The starting design was an antibody Fv that lay across the strands of its target, a DUF11 domain-containing protein from Limimaricola cinnabarinus.

Target sequence: MGTSEGTANEGFPGDRLSYRIEVINAGTEPVTDIAIFDRTPPYTALDAAPANPVALATGVTCNVATPAPAGYSGPLNWTCTGALSPGDHGSVVFVVEIVP

Starting design: VH: QVQLQQSGPGLVKPSQTLSLTCGISGDSISNTGAIWNWLRQSPSRGLEWLGRTFYIIRWFNDYAVSMKSRITINPDTSRNQFSLQLNSVTPEDTAVYYCAREGIPDPNKGFDVIDVWGRGTLVTVSS VL: QSVLTQPPSASGTPGQRVTISCSGSSSNIGALGANWYQQVPGKPPKLLIYYRDYRPSGVSDRFSGSKSGTSASLAISGLQSEDEADYYCEAEDFSIGGFVFGGGTKLTVL

The structures and effects described here were predicted by computer and judged at the binding interface, with nothing measured. Numbering runs sequentially along each chain, without an antibody scheme. Binder residues are marked heavy or light, and all others are the target's.

Heavy CDR2 covered Glu22, Ile24 and His89, while heavy CDR3 and light CDR2 met around Arg16 and Val95. Light CDR3 lay against Ala51 and Val93 and formed a salt bridge with Arg20. Each step changed the working design, the best found so far.

The first step combined light Tyr51Val and Arg52Leu. The tyrosine had rested on Arg16 and Val95 and hydrogen-bonded to Asp47, while the arginine bridged to Asp47 close to the like-charged Arg16. Predicted affinity fell sharply. The pose shifted, with the valine grazing Ser18 and the leucine against Arg16. Losing both bonds to Asp47 probably outweighed any relief from repulsion.

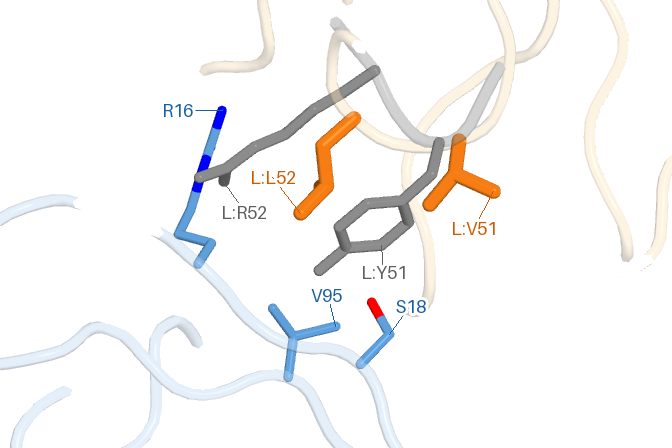
Light Tyr51Val and Arg52Leu near target Arg16, Ser18 and Val95, with the old binder overlaid on the new pose, old side chains gray, new ones orange and target residues blue. Here and below, any dashes link polar atoms that lie close in one sampled model; only those that persist from model to model count as bonds in the text.

Next came heavy Phe54Trp and light Phe94Ile. The heavy ring had touched His89, and light Phe94 had covered Ala51 and Val93, its backbone bonded to Ala55. The pair was expected to hurt badly. No reliable binding geometry emerged, leaving the cause unclear.

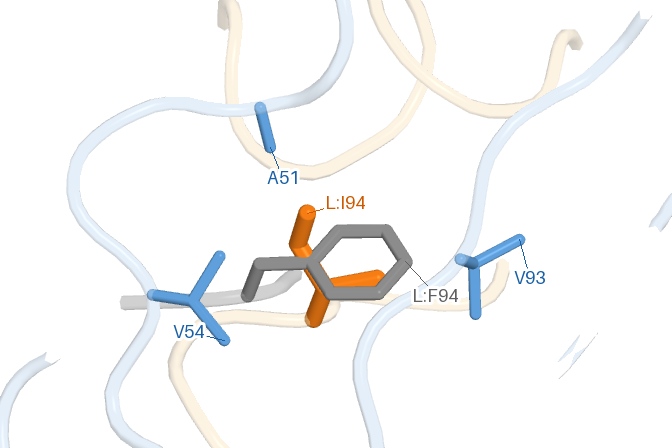
Light Phe94Ile with target Ala51, Val54 and Val93.

Heavy Ile56Ser shortened a side chain lying on Glu22 and Ile24, and light Glu92Lys reversed a charge paired with Arg20. This was expected to be a much weaker binder. It could not be placed with confidence, though a lysine facing an arginine would plausibly repel it.

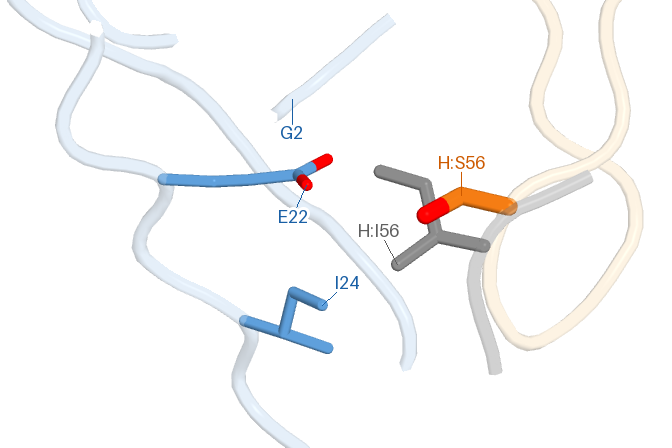
Heavy Ile56Ser with target Glu22 and Ile24.

Heavy Ile56Gln revisited that position alongside heavy Phe111Tyr, which added a hydroxyl to the ring over Arg16, Ser18 and Val95. Predicted affinity dropped steeply. The glutamine found no lasting partner and the tyrosine lost Val95, suggesting that added polarity suited these spots poorly.

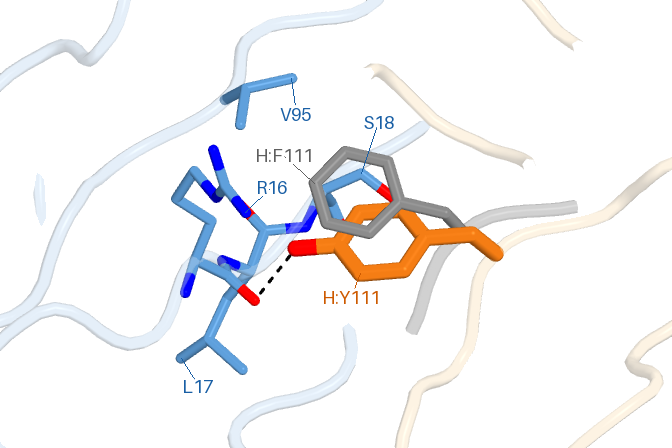
Heavy Phe111Tyr with target Arg16, Ser18 and Val95.

Light Tyr51Phe removed the hydroxyl from the ring bonded to Asp47, and light Glu92Thr removed the acid facing Arg20. These swaps were expected to hurt. The ring stayed on Arg16 and Val95 but lost Asp47, and the threonine made no stable contact. Heavy Asp112 took up Arg20, apparently without making up the loss.

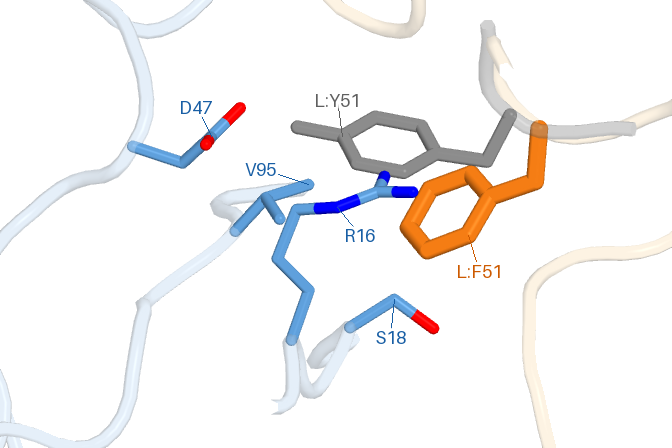
Light Tyr51Phe with target Arg16, Asp47 and Val95.

Light Phe94Tyr altered the ring on Ala51 and Val93, while light Ser95Asp replaced a residue skimming Ala55. Predicted affinity fell a long way. The resulting arrangement was too uncertain to interpret, but burying a hydroxyl or charge on this nonpolar patch could be costly.

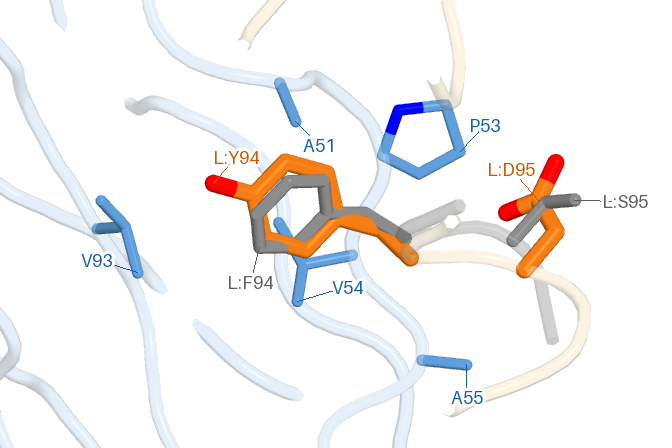
Light Phe94Tyr and Ser95Asp with target Ala51, Ala55 and Val93.

Heavy Ile56Leu reshaped the side chain on Glu22 and Ile24, and heavy Arg58Leu replaced one hydrogen-bonded to the Gly87 backbone. Predicted affinity rose, and both swaps entered the working design. Heavy Leu56 kept Glu22, heavy Leu58 only brushed Gly87, and light Tyr54 gained a hydrogen bond to Arg16. The local contacts did not explain the gain.

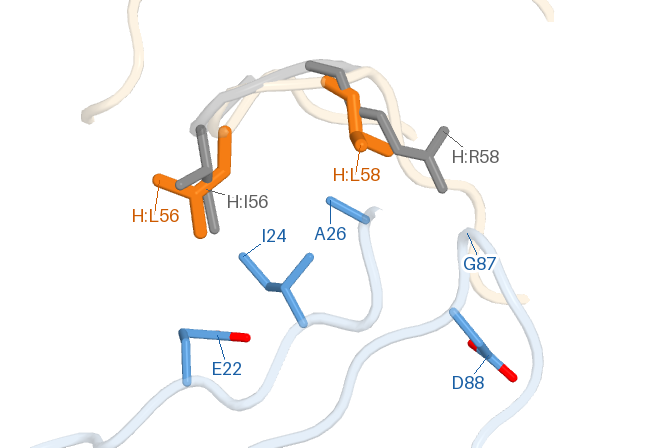
Heavy Ile56Leu and Arg58Leu with target Glu22, Ile24 and Gly87.

The next step joined heavy Asn108Lys, light Gly30Ala and light Gly97Lys. The asparagine had no regular partner, light Gly30 grazed Ala48 and Ala49, and light Gly97 grazed Ala55. The combination was expected to help and was carried forward. Light Lys97 reached Leu56 and His89, lying against them and hydrogen-bonding to their backbones. Its length was a plausible source of the gain, since the other new residues added no contacts, but it was not tested alone.

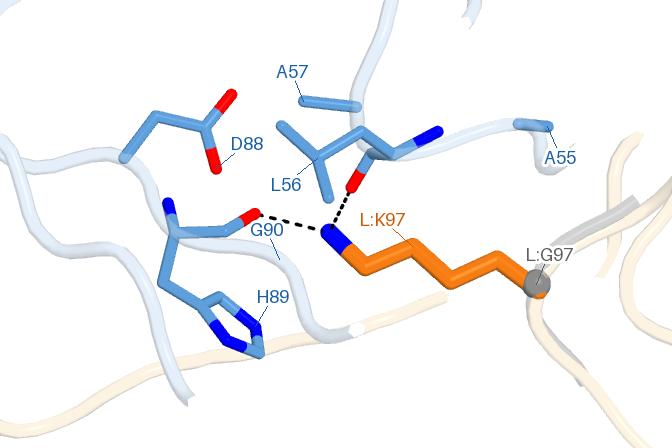
Light Gly97Lys with target Ala55, Leu56 and His89.

Light Ala30Gly then restored the glycine beside Ala48 and Ala49, and light Lys97Asn shortened the side chain reaching Leu56 and His89. A weaker binder was predicted. The glycine touched the same residues, but the asparagine merely skimmed Ala55 and Leu56, supporting the idea that reach mattered at light position 97.

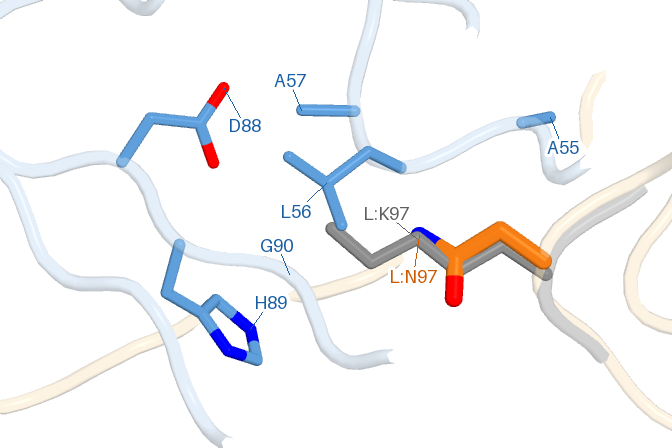
Light Lys97Asn with target Ala55, Leu56 and His89.

Heavy Ile35Lys changed a residue with no consistent contact, and light Arg52Lys changed the one bridging Asp47 beside Arg16. Predicted affinity rose, so the working design took both. Heavy Lys35 formed a salt bridge with Glu22 despite the nearby Arg20, and light Lys52 preserved the bridge to Asp47. Heavy Lys109 also settled against Leu17 and bonded to Ser18, backbone to backbone. The new charge pair and closer CDR3 fit may both have contributed.

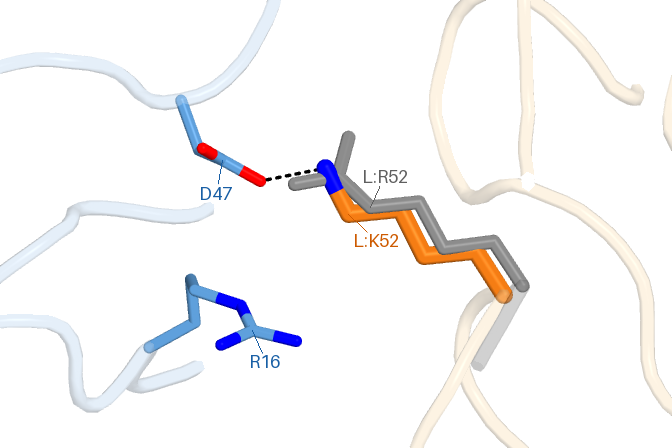
Light Arg52Lys with target Arg16 and Asp47.

Heavy Phe111Leu replaced the ring now spanning Arg16, Leu17, Ser18 and Val95, while light Leu32Asp put an acid in place of a leucine on Val93. This lowered predicted affinity. Heavy Leu111 held only Ser18, and the aspartate hardly met Val93 or Val95. Lost nonpolar coverage was the likely cost.

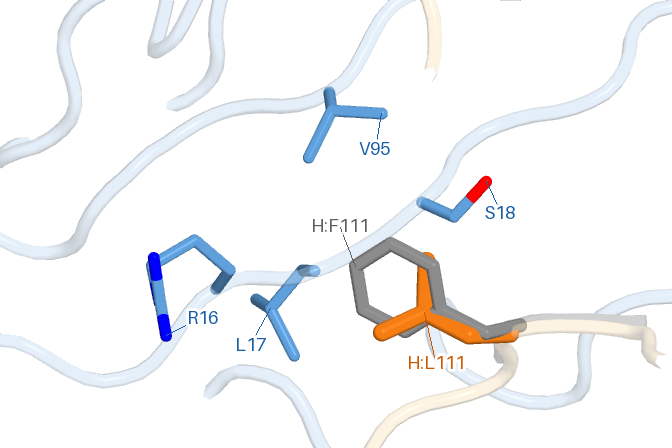
Heavy Phe111Leu with target Arg16, Leu17, Ser18 and Val95.

Heavy Lys109Ser trimmed the residue at Leu17 and Ser18. It came with light Lys97Arg, where the lysine now bridged Asp88 and bonded to the His89 backbone. Predicted affinity held steady. The serine lost Leu17 but kept the backbone bond, which needs no particular side chain. The arginine retained both polar links and reached Leu56 and Ala57, apparently an adequate substitute.

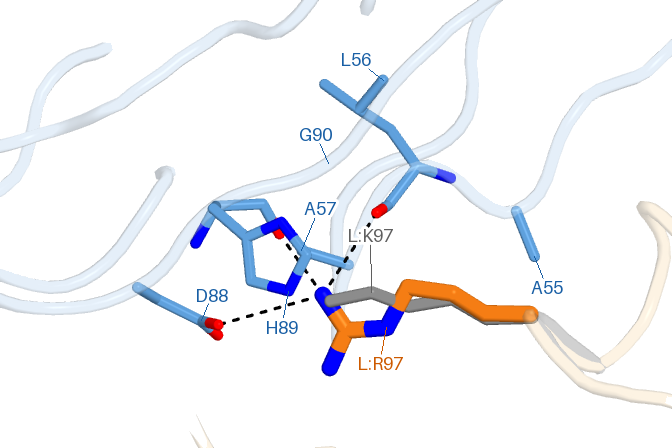
Light Lys97Arg with target Leu56, Ala57, Asp88 and His89.

Heavy Gly110Leu enlarged a residue grazing Ser18, while light Tyr51Trp and Lys52Phe replaced the side chains bonded to Asp47. Together they were expected to hurt. The tryptophan lost steady contact, and the phenylalanine took over Arg16 and Val95. Light Lys67 picked up Asp47, but the leucine added little and heavy Lys109 lost Leu17 and Ser18. The extra bulk may have disturbed the fit.

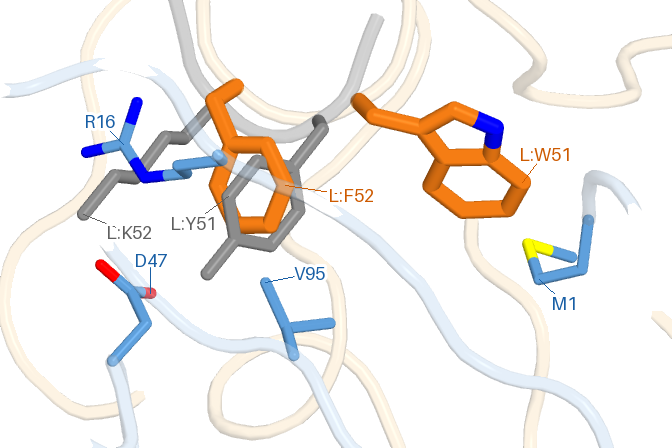
Light Tyr51Trp and Lys52Phe with target Arg16, Asp47 and Val95.

Heavy Phe60Thr removed a ring touching Ile24, Gly87, Asp88 and His89, and light Tyr54Gln removed one that lay on Arg16 and bonded to its backbone. Little change in affinity was predicted. The threonine kept only His89, and the glutamine just brushed Arg16. Heavy Leu58 moved onto Ile24, perhaps compensating.

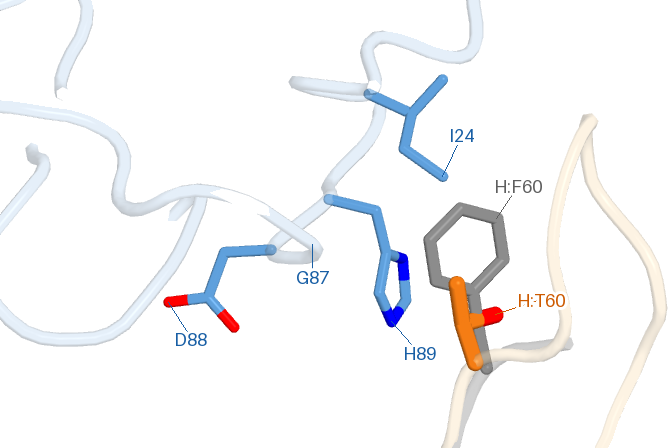
Heavy Phe60Thr with target Ile24, Gly87, Asp88 and His89.

Heavy Leu58Gln and Gly110Gln followed, replacing a leucine now on Ala26 and the glycine beside Ser18. The swaps were expected to be neutral. Both glutamines made only glancing contacts, suggesting that these positions carried little of the interface.

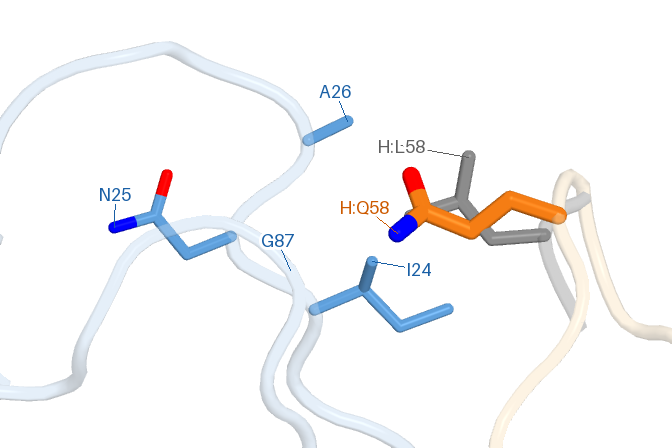
Heavy Leu58Gln with target Asn25, Ala26 and Gly87.

Heavy Phe54Tyr changed the ring against His89, and light Leu32Thr shrank the side chain on Val93. Predicted affinity stayed about level. The tyrosine added a hydrogen bond to His89 and the threonine still reached Val93, but light Lys97 traded Asp88 for Leu56. Gains and losses may have cancelled.

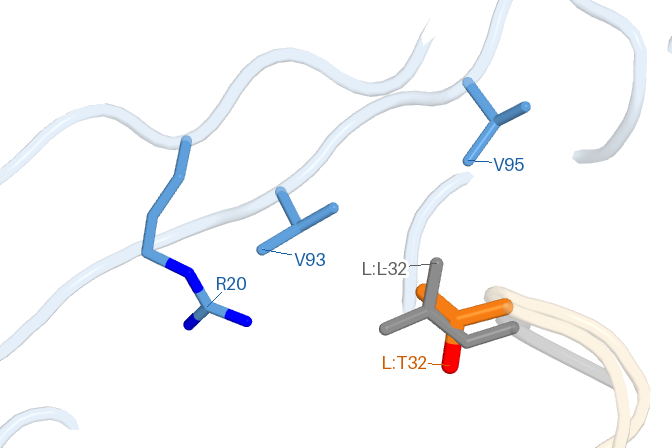
Light Leu32Thr with target Arg20, Val93 and Val95.

Heavy Lys109His replaced the residue along Leu17 and Ser18, and light Tyr54Phe took the hydroxyl off the ring at Arg16. A binder of similar strength was predicted. The histidine kept the lysine's contacts, and the phenylalanine stayed on Arg16 without the hydrogen bond, which therefore seemed dispensable.

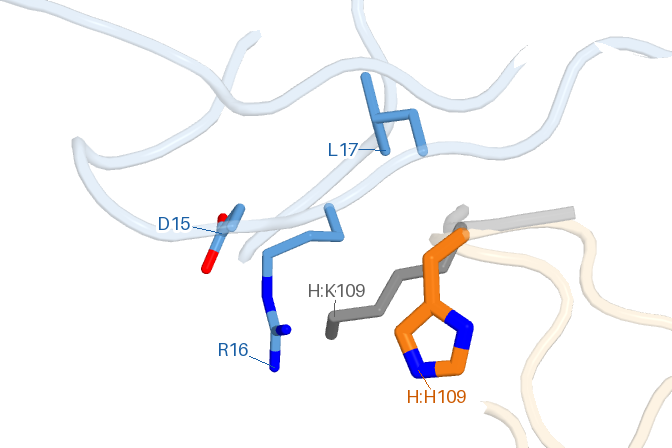
Heavy Lys109His with target Asp15, Arg16 and Leu17.

Light Ser95Ala, at a residue skimming Ala55, was paired with light Lys97Arg, at the lysine holding Asp88 and His89. Again predicted affinity hardly moved. The alanine stayed peripheral and the arginine repeated its earlier contacts, suggesting that either long, basic side chain could serve.

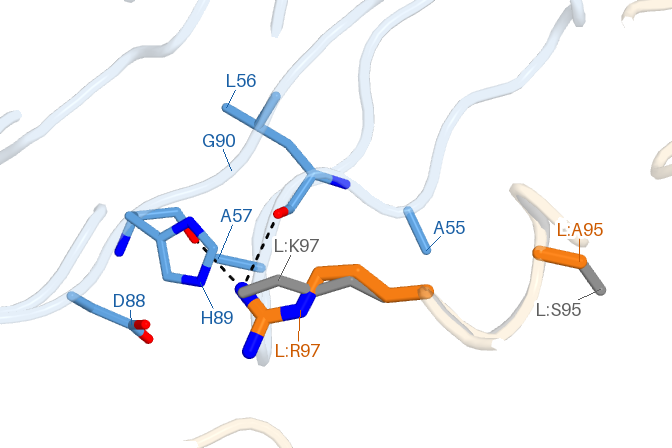
Light Ser95Ala and Lys97Arg with target Ala55, Leu56, Asp88 and His89.

The best design overall carried heavy Ile35Lys, Ile56Leu, Arg58Leu and Asn108Lys, with light Gly30Ala, Arg52Lys and Gly97Lys. Its interface was modelled with confidence, and it was expected to be a far stronger binder than the start.

Final design: VH: QVQLQQSGPGLVKPSQTLSLTCGISGDSISNTGAKWNWLRQSPSRGLEWLGRTFYLILWFNDYAVSMKSRITINPDTSRNQFSLQLNSVTPEDTAVYYCAREGIPDPKKGFDVIDVWGRGTLVTVSS VL: QSVLTQPPSASGTPGQRVTISCSGSSSNIAALGANWYQQVPGKPPKLLIYYKDYRPSGVSDRFSGSKSGTSASLAISGLQSEDEADYYCEAEDFSIKGFVFGGGTKLTVL

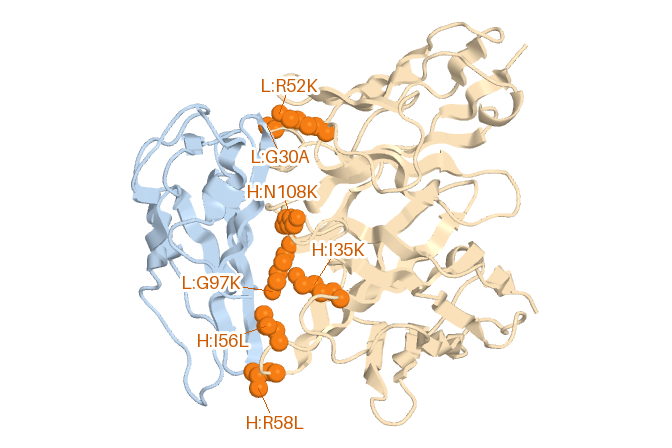
The final complex, with the target pale blue, the binder pale orange and side chains that differ from the start as orange spheres.

Since swaps always came in groups, the lessons for single positions remained inferences. The predictions favored phenylalanine at heavy 111 and light 94 to cover the surface around Val95 and Val93, and a nonpolar side chain at heavy 56 by Ile24. They favored complementary charges around those contacts: light Glu92 for Arg20, heavy Lys35 for Glu22, and a basic light 52 with light Tyr51 for Asp47. Light 97 did best with lysine or arginine, long enough to reach Asp88 and the His89 backbone. Heavy 60 and 109 and light 54 appeared more tolerant.

The changes to avoid, on these predictions, were replacing either phenylalanine, making heavy 56 polar, putting an acid beside Val93, shortening light 97, and removing the side chains that paired light 51 and 52 with Asp47 or light 92 with Arg20.